Side-chain swaps in a minibinder against MraZ

The target is the transcriptional regulator MraZ from a Candidatus Manganitrophaceae bacterium.

Target sequence: MFIGQFTHTIDSKGRLSIPVKFREDINSKSKGTVFITTELDPCLVIYTIKEWKTLLERINNFPVMNQGVKAYRRLLFSRATECSLDKQGRILIPQNLREHAGLSGDTYLVGNDNKIEIWYPGKWDASESSAMESMNNIREELAKLGM

Starting binder: PSRADLRDAINIYRFLRRNRDYYRQIPYMDPNDPEYDIWKYFKSMTDEEFDRALKEVLEFIRKFL

Folding the sequences together gives this model.
């Protein structure tokens, strides 16, 4: 269970220190190994092995299965990378994932119950505005469809 | 239906809206490119198929509202 927001620094090689509170759960529940992937937001998401399997099962059984859901599932799988904590409690984030999230220097690690989000601070600040815009767009589209 | 399902559906909606035009604008992609499968799905999708896929996701979201 991941709770809290922390600021750490990613180095030029892509090493990011994981907060001690998060490391305890990763070590106890996942033997120091995690999956890192992207989602729609310009951030990275860290899952324990158990939570990764739960996500895959949930998407595989998603109540609506169409070409769009299949494309989303392929994105999650294609970008997923297995990583392990090193002796200093850091993970090495691959360059392609760092580029996707725009990670350099100061980096937010945000607990979200069953996952950890990794954000560039400027993109985190913008994400609340983007999320609210998405819900407004959903409400507008539903209204257009008489739904 | 769970809060996680709603969150997933919203993410899928956002994914569909953000990526439709981006991938459709790419006329060719190397089959060895990591994004080949996702490009192929969007490239082959007609407007009617996209609208149906989006509507189905929106209908699922509506059930939580």
């Amino acid at each position: 269970m991941f709770i809290g927001q922390f600021t750490h620094t990613i180095d030029s090689k892509g090493r990011l220190s994981i907060p001690v509170k998060f490391r305890e759960d990763i070590n106890s529940k996942s033997k120091g190994t995690v999956f890192i992937t992207t989602e729609l937001d310009p951030c990275l998401v860290i899952y324990t092995i158990k939570e990764w399997k739960t996500l895959l099962e949930r998407i595989n059984n998603f109540p609506v299965m169409n070409q769009g859901v299949k494309a989303y599932r392929r994105l999650l799988f294609s970008r997923a990378t297995e990583c392990s904590l090193d002796k200093q409690g850091r993970i090495l984030i691959p360059q392609n994932l760092r580029e996707h999230a725009g990670l350099s220097g100061d980096t937010y690690l945000v607990g979200n119950d069953n996952k950890i989000e990794i954000w560039y601070p400027g993109k985190w600040d913008a994400s609340e505005s983007s999320a609210m815009e998405s819900m407004n767009n959903i409400r507008e589209e539903l209204a257009k469809l008489g739904m | 239906p769970s809060r996680a399902d709603l969150r997933d559906a919203i993410n899928i909606y956002r994914f569909l809206r953000r990526n439709r035009d981006y991938y459709r604008q790419i006329p060719y992609m190397d089959p060895n490119d990591p994004e080949y499968d996702i490009w192929k799905y969007f490239k082959s999708m007609t407007d009617e198929e996209f609208d149906r896929a989006l509507k189905e996701v929106l209908e699922f979201i509506r059930k939580f509202l």

All structures, and the direction of every change in binding, come from computation and have not been checked by experiment.

Step 1 swaps R62Y in the binder's third helix, where the arginine lies against target L142 and M147. Predicted binding is unchanged, and the swap is not kept. Tyrosine meets the same residues, suggesting that this spot uses the side chain's nonpolar surface more than its charge.

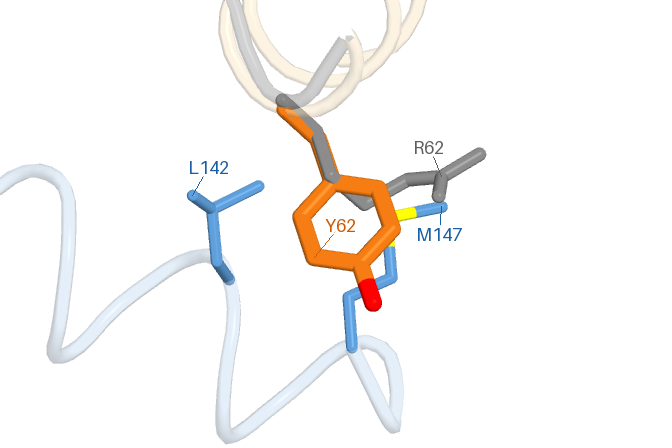
R62Y beside target L142 and M147, with the old side chain in gray, the new one in orange and target residues in blue. These views use one predicted model apiece and draw its polar contacts as dashes; a bond that most other predictions lack is treated as absent in the text.

Step 2 is A53Q, also in helix 3. The alanine touches target N66 and hydrogen-bonds to it through the backbone. Predicted binding improves, and this becomes the working design. Glutamine keeps those contacts, reaches target Q67 and hydrogen-bonds to the backbone of target G68, which probably secures this edge of the interface. Binder Y41 gains target G68 but loses R74, and binder M45 leaves target Q67.

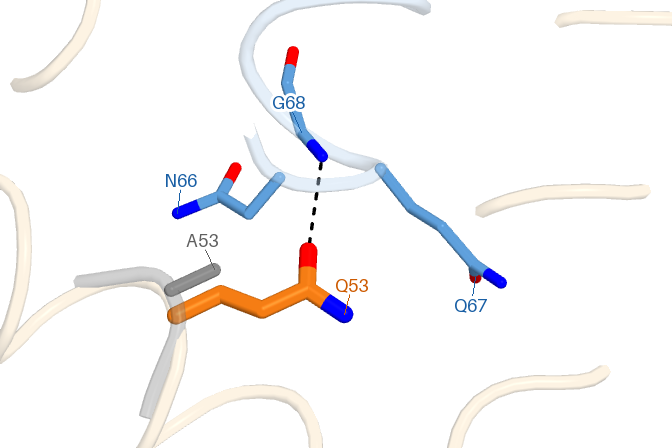
A53Q with target N66, Q67 and G68.

Step 3 tries I38V in helix 2, where the isoleucine rests on target R74 and L75. The swap is predicted to be helpful and is carried forward. Valine touches the same residues. A smaller branched side chain may sit more comfortably against this target helix, though the contacts do not show why.

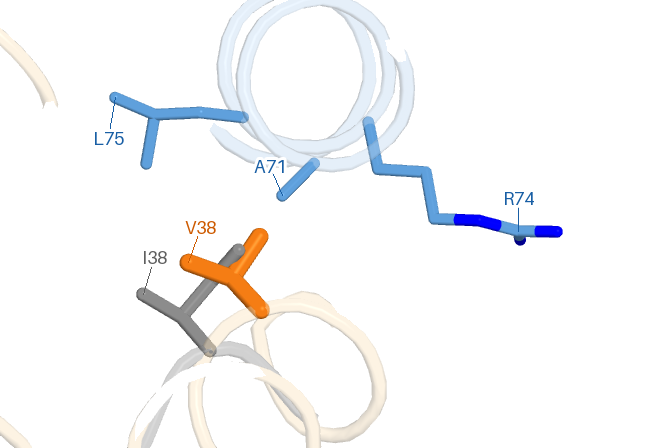
I38V with target A71, R74 and L75.

Step 4 pairs R7E in helix 1 with D37E in helix 2. Binder R7 has no lasting contact with the target, while D37 forms a salt bridge with target R74. The pair outperforms the working design in silico, and both swaps stay. E7 remains clear of the target, and E37 leans on R74 without the salt bridge. The contacts do not explain the gain, and neither swap can be credited alone.

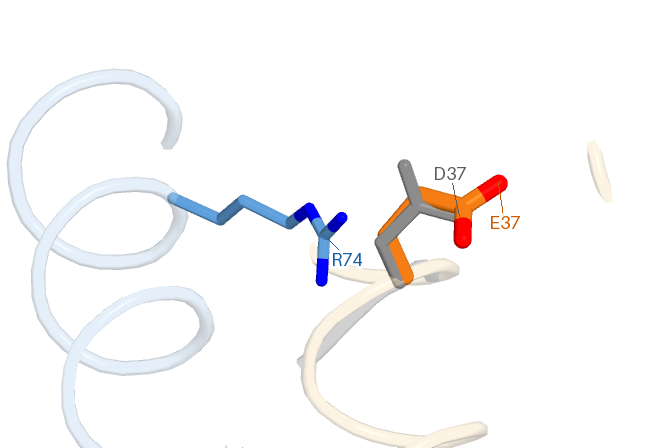
D37E next to target R74.

Step 5 makes F60L in helix 3, where the ring lies on the target loop of F62, P63 and V64. Predicted binding is reduced, so phenylalanine stays. Leucine reaches the same residues, and binder E35 picks up target L75. The broad ring may cover this nonpolar loop more fully, at least with its present neighbors.

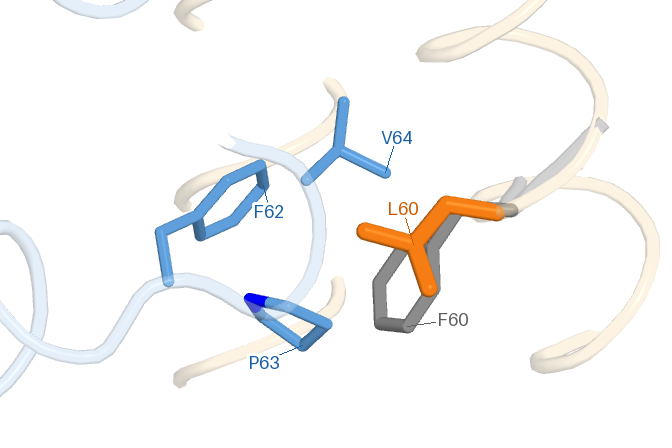
F60L against target F62, P63 and V64.

Step 6 swaps F15L in helix 1. The phenylalanine sits among target L40, A71, Y72 and L75. This variant underperforms in silico and is dropped. Leucine no longer reaches L75, and contacts shift elsewhere: binder D8 trades target F62 for Y72, and binder R18 loses its hydrogen bond to the target L40 backbone. The smaller side chain probably underfills a hydrophobic pocket.

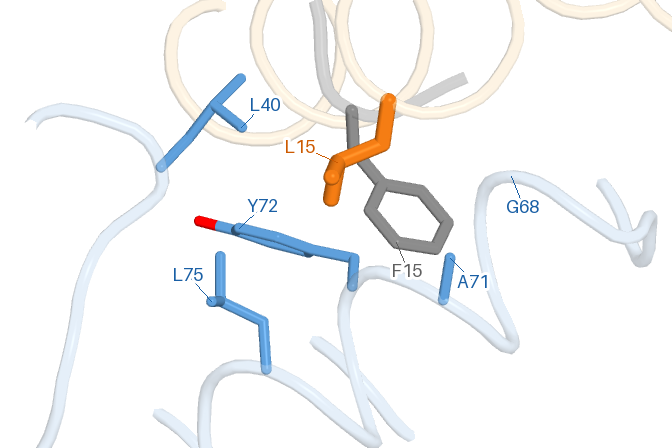
F15L among target L40, G68, A71, Y72 and L75.

Step 7 reverses a charge with E59K in helix 3, where the glutamate touches target M147. The swap is predicted to be harmless, but brings no gain and is not adopted. Lysine touches M147 too, so the sign of the charge seems to matter little here.

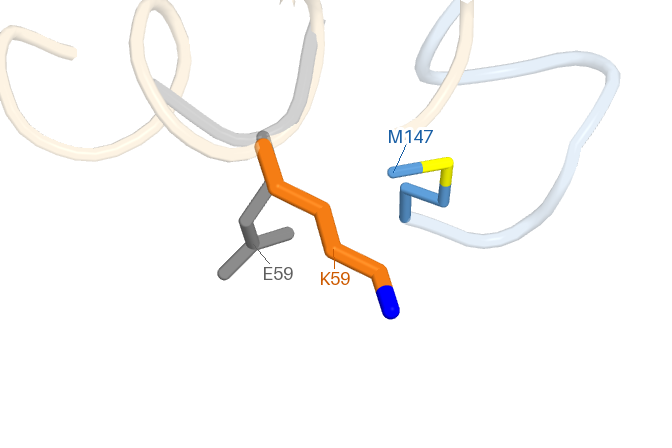
E59K beside target M147.

Step 8 is R18E in helix 1, replacing an arginine that hydrogen-bonds to the backbone of target L40. Predicted binding is improved, and E18 joins the working design. The glutamate only grazes target L40 and S134, and the hydrogen bond is gone. Removing a positive charge near binder R14 and R17 might ease repulsion within the helix, but the interface contacts offer no explanation.

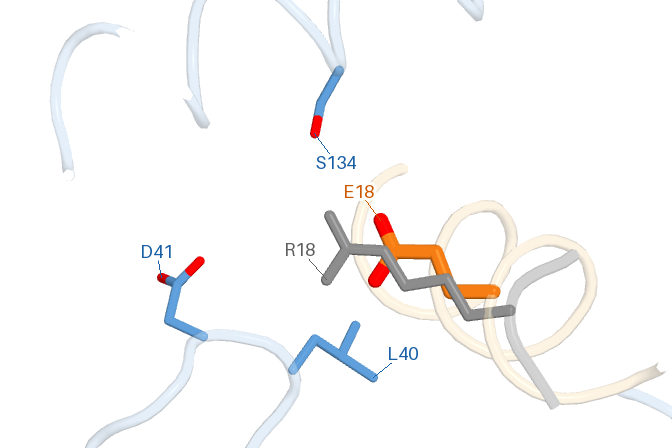
R18E near target L40, D41 and S134.

Step 9 combines Q53S and E59W in helix 3. Q53 engages target N66, Q67 and the G68 backbone, and E59 touches target M147. Together the swaps are predicted to be harmful, and neither is kept. Serine hydrogen-bonds to N66 and G68 but misses Q67, while tryptophan finds only M147. Binder N11 also loses target L40, and binder Y41 loses target G68. Either the shorter reach at 53 or the bulk at 59 could be responsible.

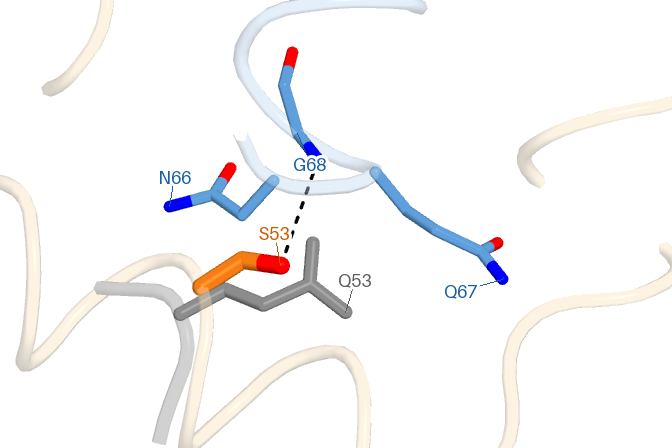
Q53S with target N66, Q67 and G68.

Step 10 brings together D33F, Y41F and Q53L. Binder D33, in a loop, makes no regular target contact; Y41, in helix 2, lies across target Q67, G68 and A71; Q53 holds the target's N66 to G68 stretch. Predicted binding falls, and the set is discarded. F33 finds no partner and F41 keeps the tyrosine's contacts, but L53 retains only packing on N66. Its lost hydrogen bonds are a plausible cause, though the swaps are not separated.

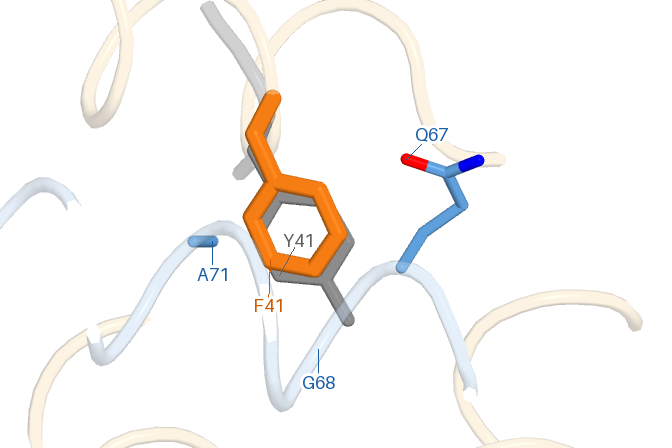
Y41F against target Q67, G68 and A71.

Step 11 introduces D5F in helix 1 and V38W in helix 2. D5 touches target P63, and V38 touches target R74 and L75. The pair underperforms in silico, leaving the working design as it is. F5 spreads over target R58, N61, F62 and P63, and W38 adds target A71. However, binder Y41 loses its packing on target Q67 and G68, hydrogen-bonding to the Q67 backbone instead, and binder N11 leaves target L40. The added bulk may disturb how the helices sit.

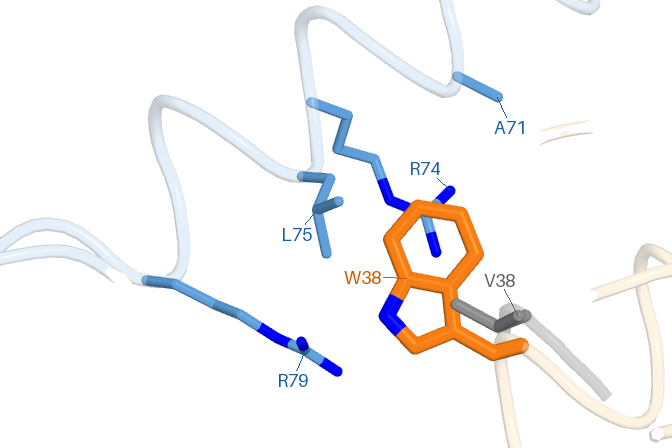
V38W with target A71, R74, L75 and R79, the old binder overlaid on the new pose.

Step 12 tests L16F in helix 1 with E35K in the loop before helix 2. L16 rests on target G68, and E35 forms a salt bridge with target R79. Predicted binding is reduced, and both swaps are set aside. F16 still meets only G68, K35 just brushes target S78, and binder N11 loses target L40. Replacing the salt bridge with a like charge is a likely cost, although the larger ring at 16 may contribute.

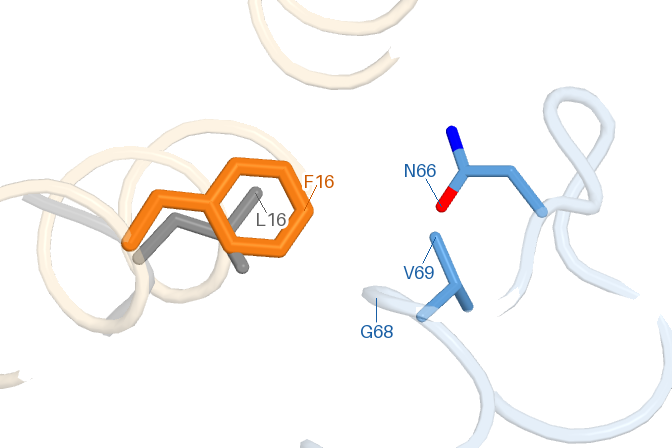
L16F near target N66, G68 and V69.

Step 13 swaps P34T in the same loop, where the proline touches target S78. Predicted binding is unchanged, and proline stays. Threonine makes only a glancing contact with S78, while binder L65 gains target M135. The S78 contact appears to be peripheral.

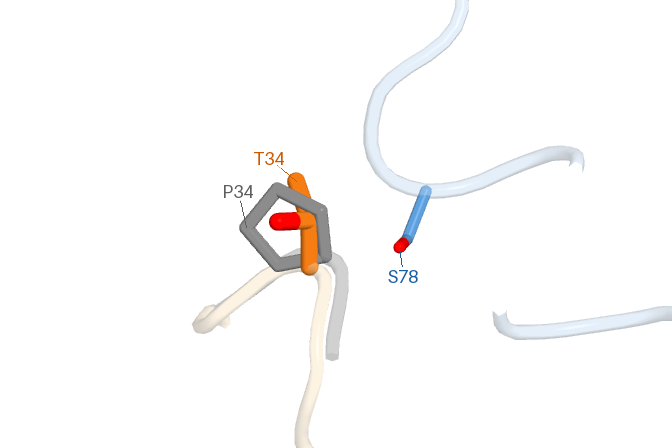
P34T beside target S78.

Step 14 makes D5Y, F15R and E18Q, all in helix 1. D5 touches target P63, F15 fills the pocket of target L40, A71, Y72 and L75, and E18 skims target L40 and S134. Predicted binding is sharply reduced, and none is kept. Y5 moves onto target R58 and F62, R15 loses target Y72, and Q18 only grazes L40. Binder V38 slips off target L75, and binder Y41 off target G68 and A71. A charge in the hydrophobic pocket is the likeliest cause, given the sensitivity seen in step 6, but it is not tested alone.

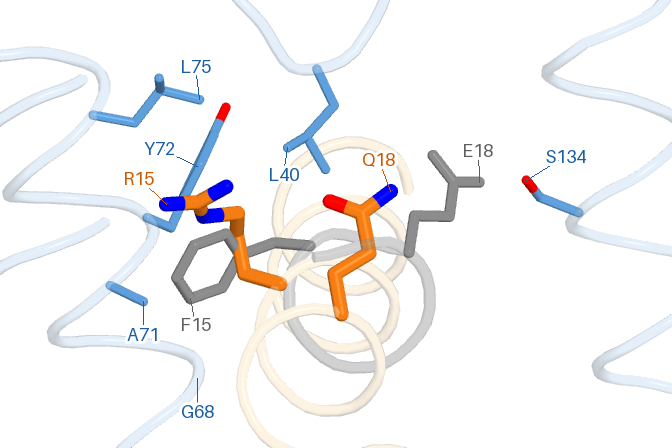
F15R and E18Q with target L40, G68, A71, Y72, L75 and S134.

Step 15 is Y13R in helix 1, where tyrosine lies on target I138 and hydrogen-bonds to target E141. The swap is predicted to be harmless and is not carried forward. Arginine keeps I138 and forms a salt bridge with E141, and binder L58 gains target M147. Both side chains seem able to pair a nonpolar body with a polar tip here.

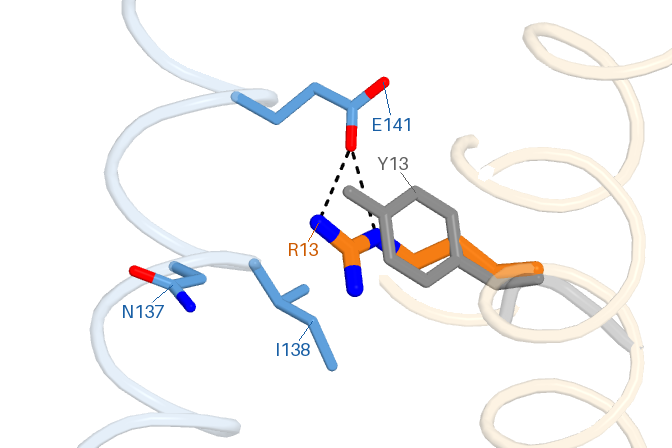
Y13R with target N137, I138 and E141.

Step 16 adds a hydroxyl with F15Y, on the ring that contacts target L40, A71, Y72 and L75. The variant underperforms by a wide margin in silico and is dropped. Tyrosine hydrogen-bonds to the backbone of target T38 and L40 and gains E39, but loses A71. Binder E7 and N19 find target K115 and R79, respectively, while binder Y13 and L58 lose their hold on target E141. Accommodating the hydroxyl probably shifts the binder, at a cost the new polar contacts do not repay.

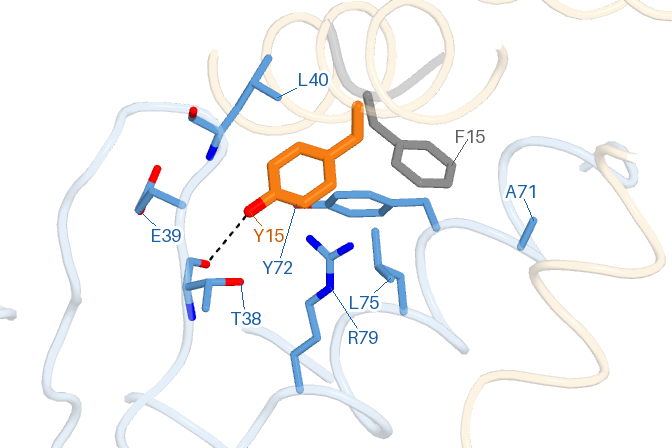
F15Y among target T38, E39, L40, A71, Y72, L75 and R79.

Step 17 groups L54V, V57I and E59A in helix 3. L54 is just within reach of target E141, V57 brushes target V64, N66 and V69, and E59 touches target M147. Predicted binding improves, and all three enter the working design. I57 now packs against V64, while V54 and A59 have only faint contact with E141 and M147, respectively. Isoleucine's extra carbon may close a small gap, though the gain belongs to the group.

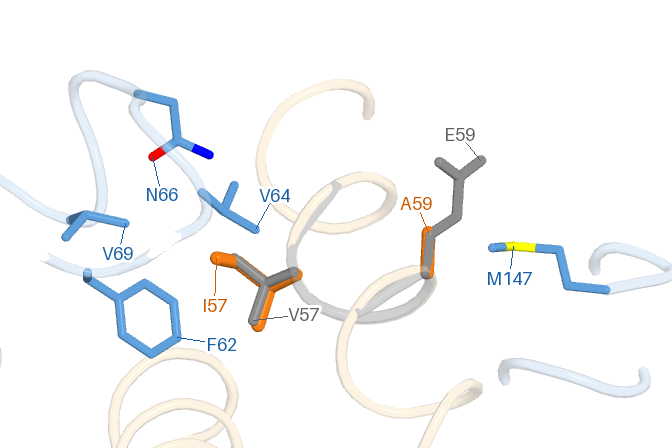
V57I and E59A with target F62, V64, N66, V69 and M147.

Step 18 combines R17K, Y41F and F60L, one in each helix. R17 forms a salt bridge with target E141, Y41 covers target Q67, G68 and A71, and F60 covers target F62, P63 and V64. Predicted binding is unchanged, and the swaps are not adopted. K17 gives up the salt bridge, F41 keeps its partners and L60 loses V64. Binder D5 and D8 shed contacts, while binder R14 and Q53 gain hydrogen bonds to the target backbone. These gains, or the neighboring I57, may offset the cost F60L carries in step 5.

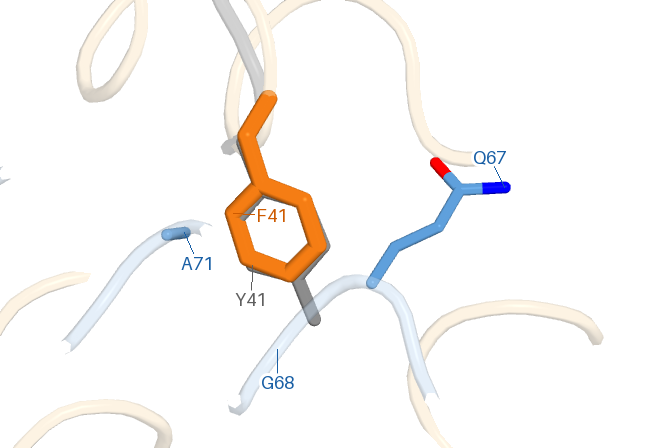
Y41F with target Q67, G68 and A71.

The best design overall is the one from step 17, carrying R7E, R18E, D37E, I38V, A53Q, L54V, V57I and E59A. Its predicted binding is much improved over the start, and its interface is modelled with confidence.

Final binder: PSRADLEDAINIYRFLRENRDYYRQIPYMDPNDPEYEVWKYFKSMTDEEFDRQVKEILAFIRKFL

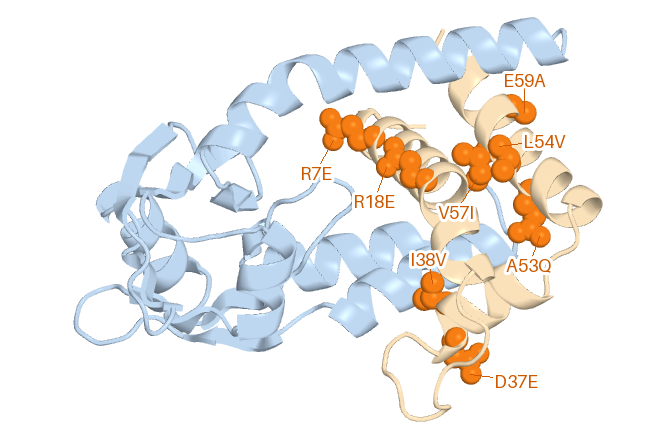
The final complex, with the target in pale blue, the binder in pale orange and the side chains that differ from the start as orange spheres.

The predictions favor a hydrophobic center built on binder F15, set among target L40, A71, Y72 and L75. Leucine there reduces predicted binding, and tyrosine, or arginine alongside other swaps, reduces it far more. Binder I12 and F60 cover the surface around target F62, with the need for a ring at 60 depending on context. Binder I10, L58 and I61 rest on target I138, a contact no step tests directly.

Around this center, the predictions favor glutamine at binder 53 for the target's N66 to G68 stretch, a small valine at 38 and glutamate over arginine at 18. I57 and the glutamates at 7 and 37 have support only as parts of groups. Binder D8, R14, R17 and E35 form modelled salt bridges with target R58, D41, E141 and R79, respectively, while positions 13, 34, 59 and 62 tolerate the single swaps tried. The combinations to avoid, by prediction, are those with large aromatics at 5 and 38, with lysine at 35 and phenylalanine at 16, or with serine or leucine in place of Q53. Extra contacts alone are a poor guide, since several variants gain them and still underperform in silico.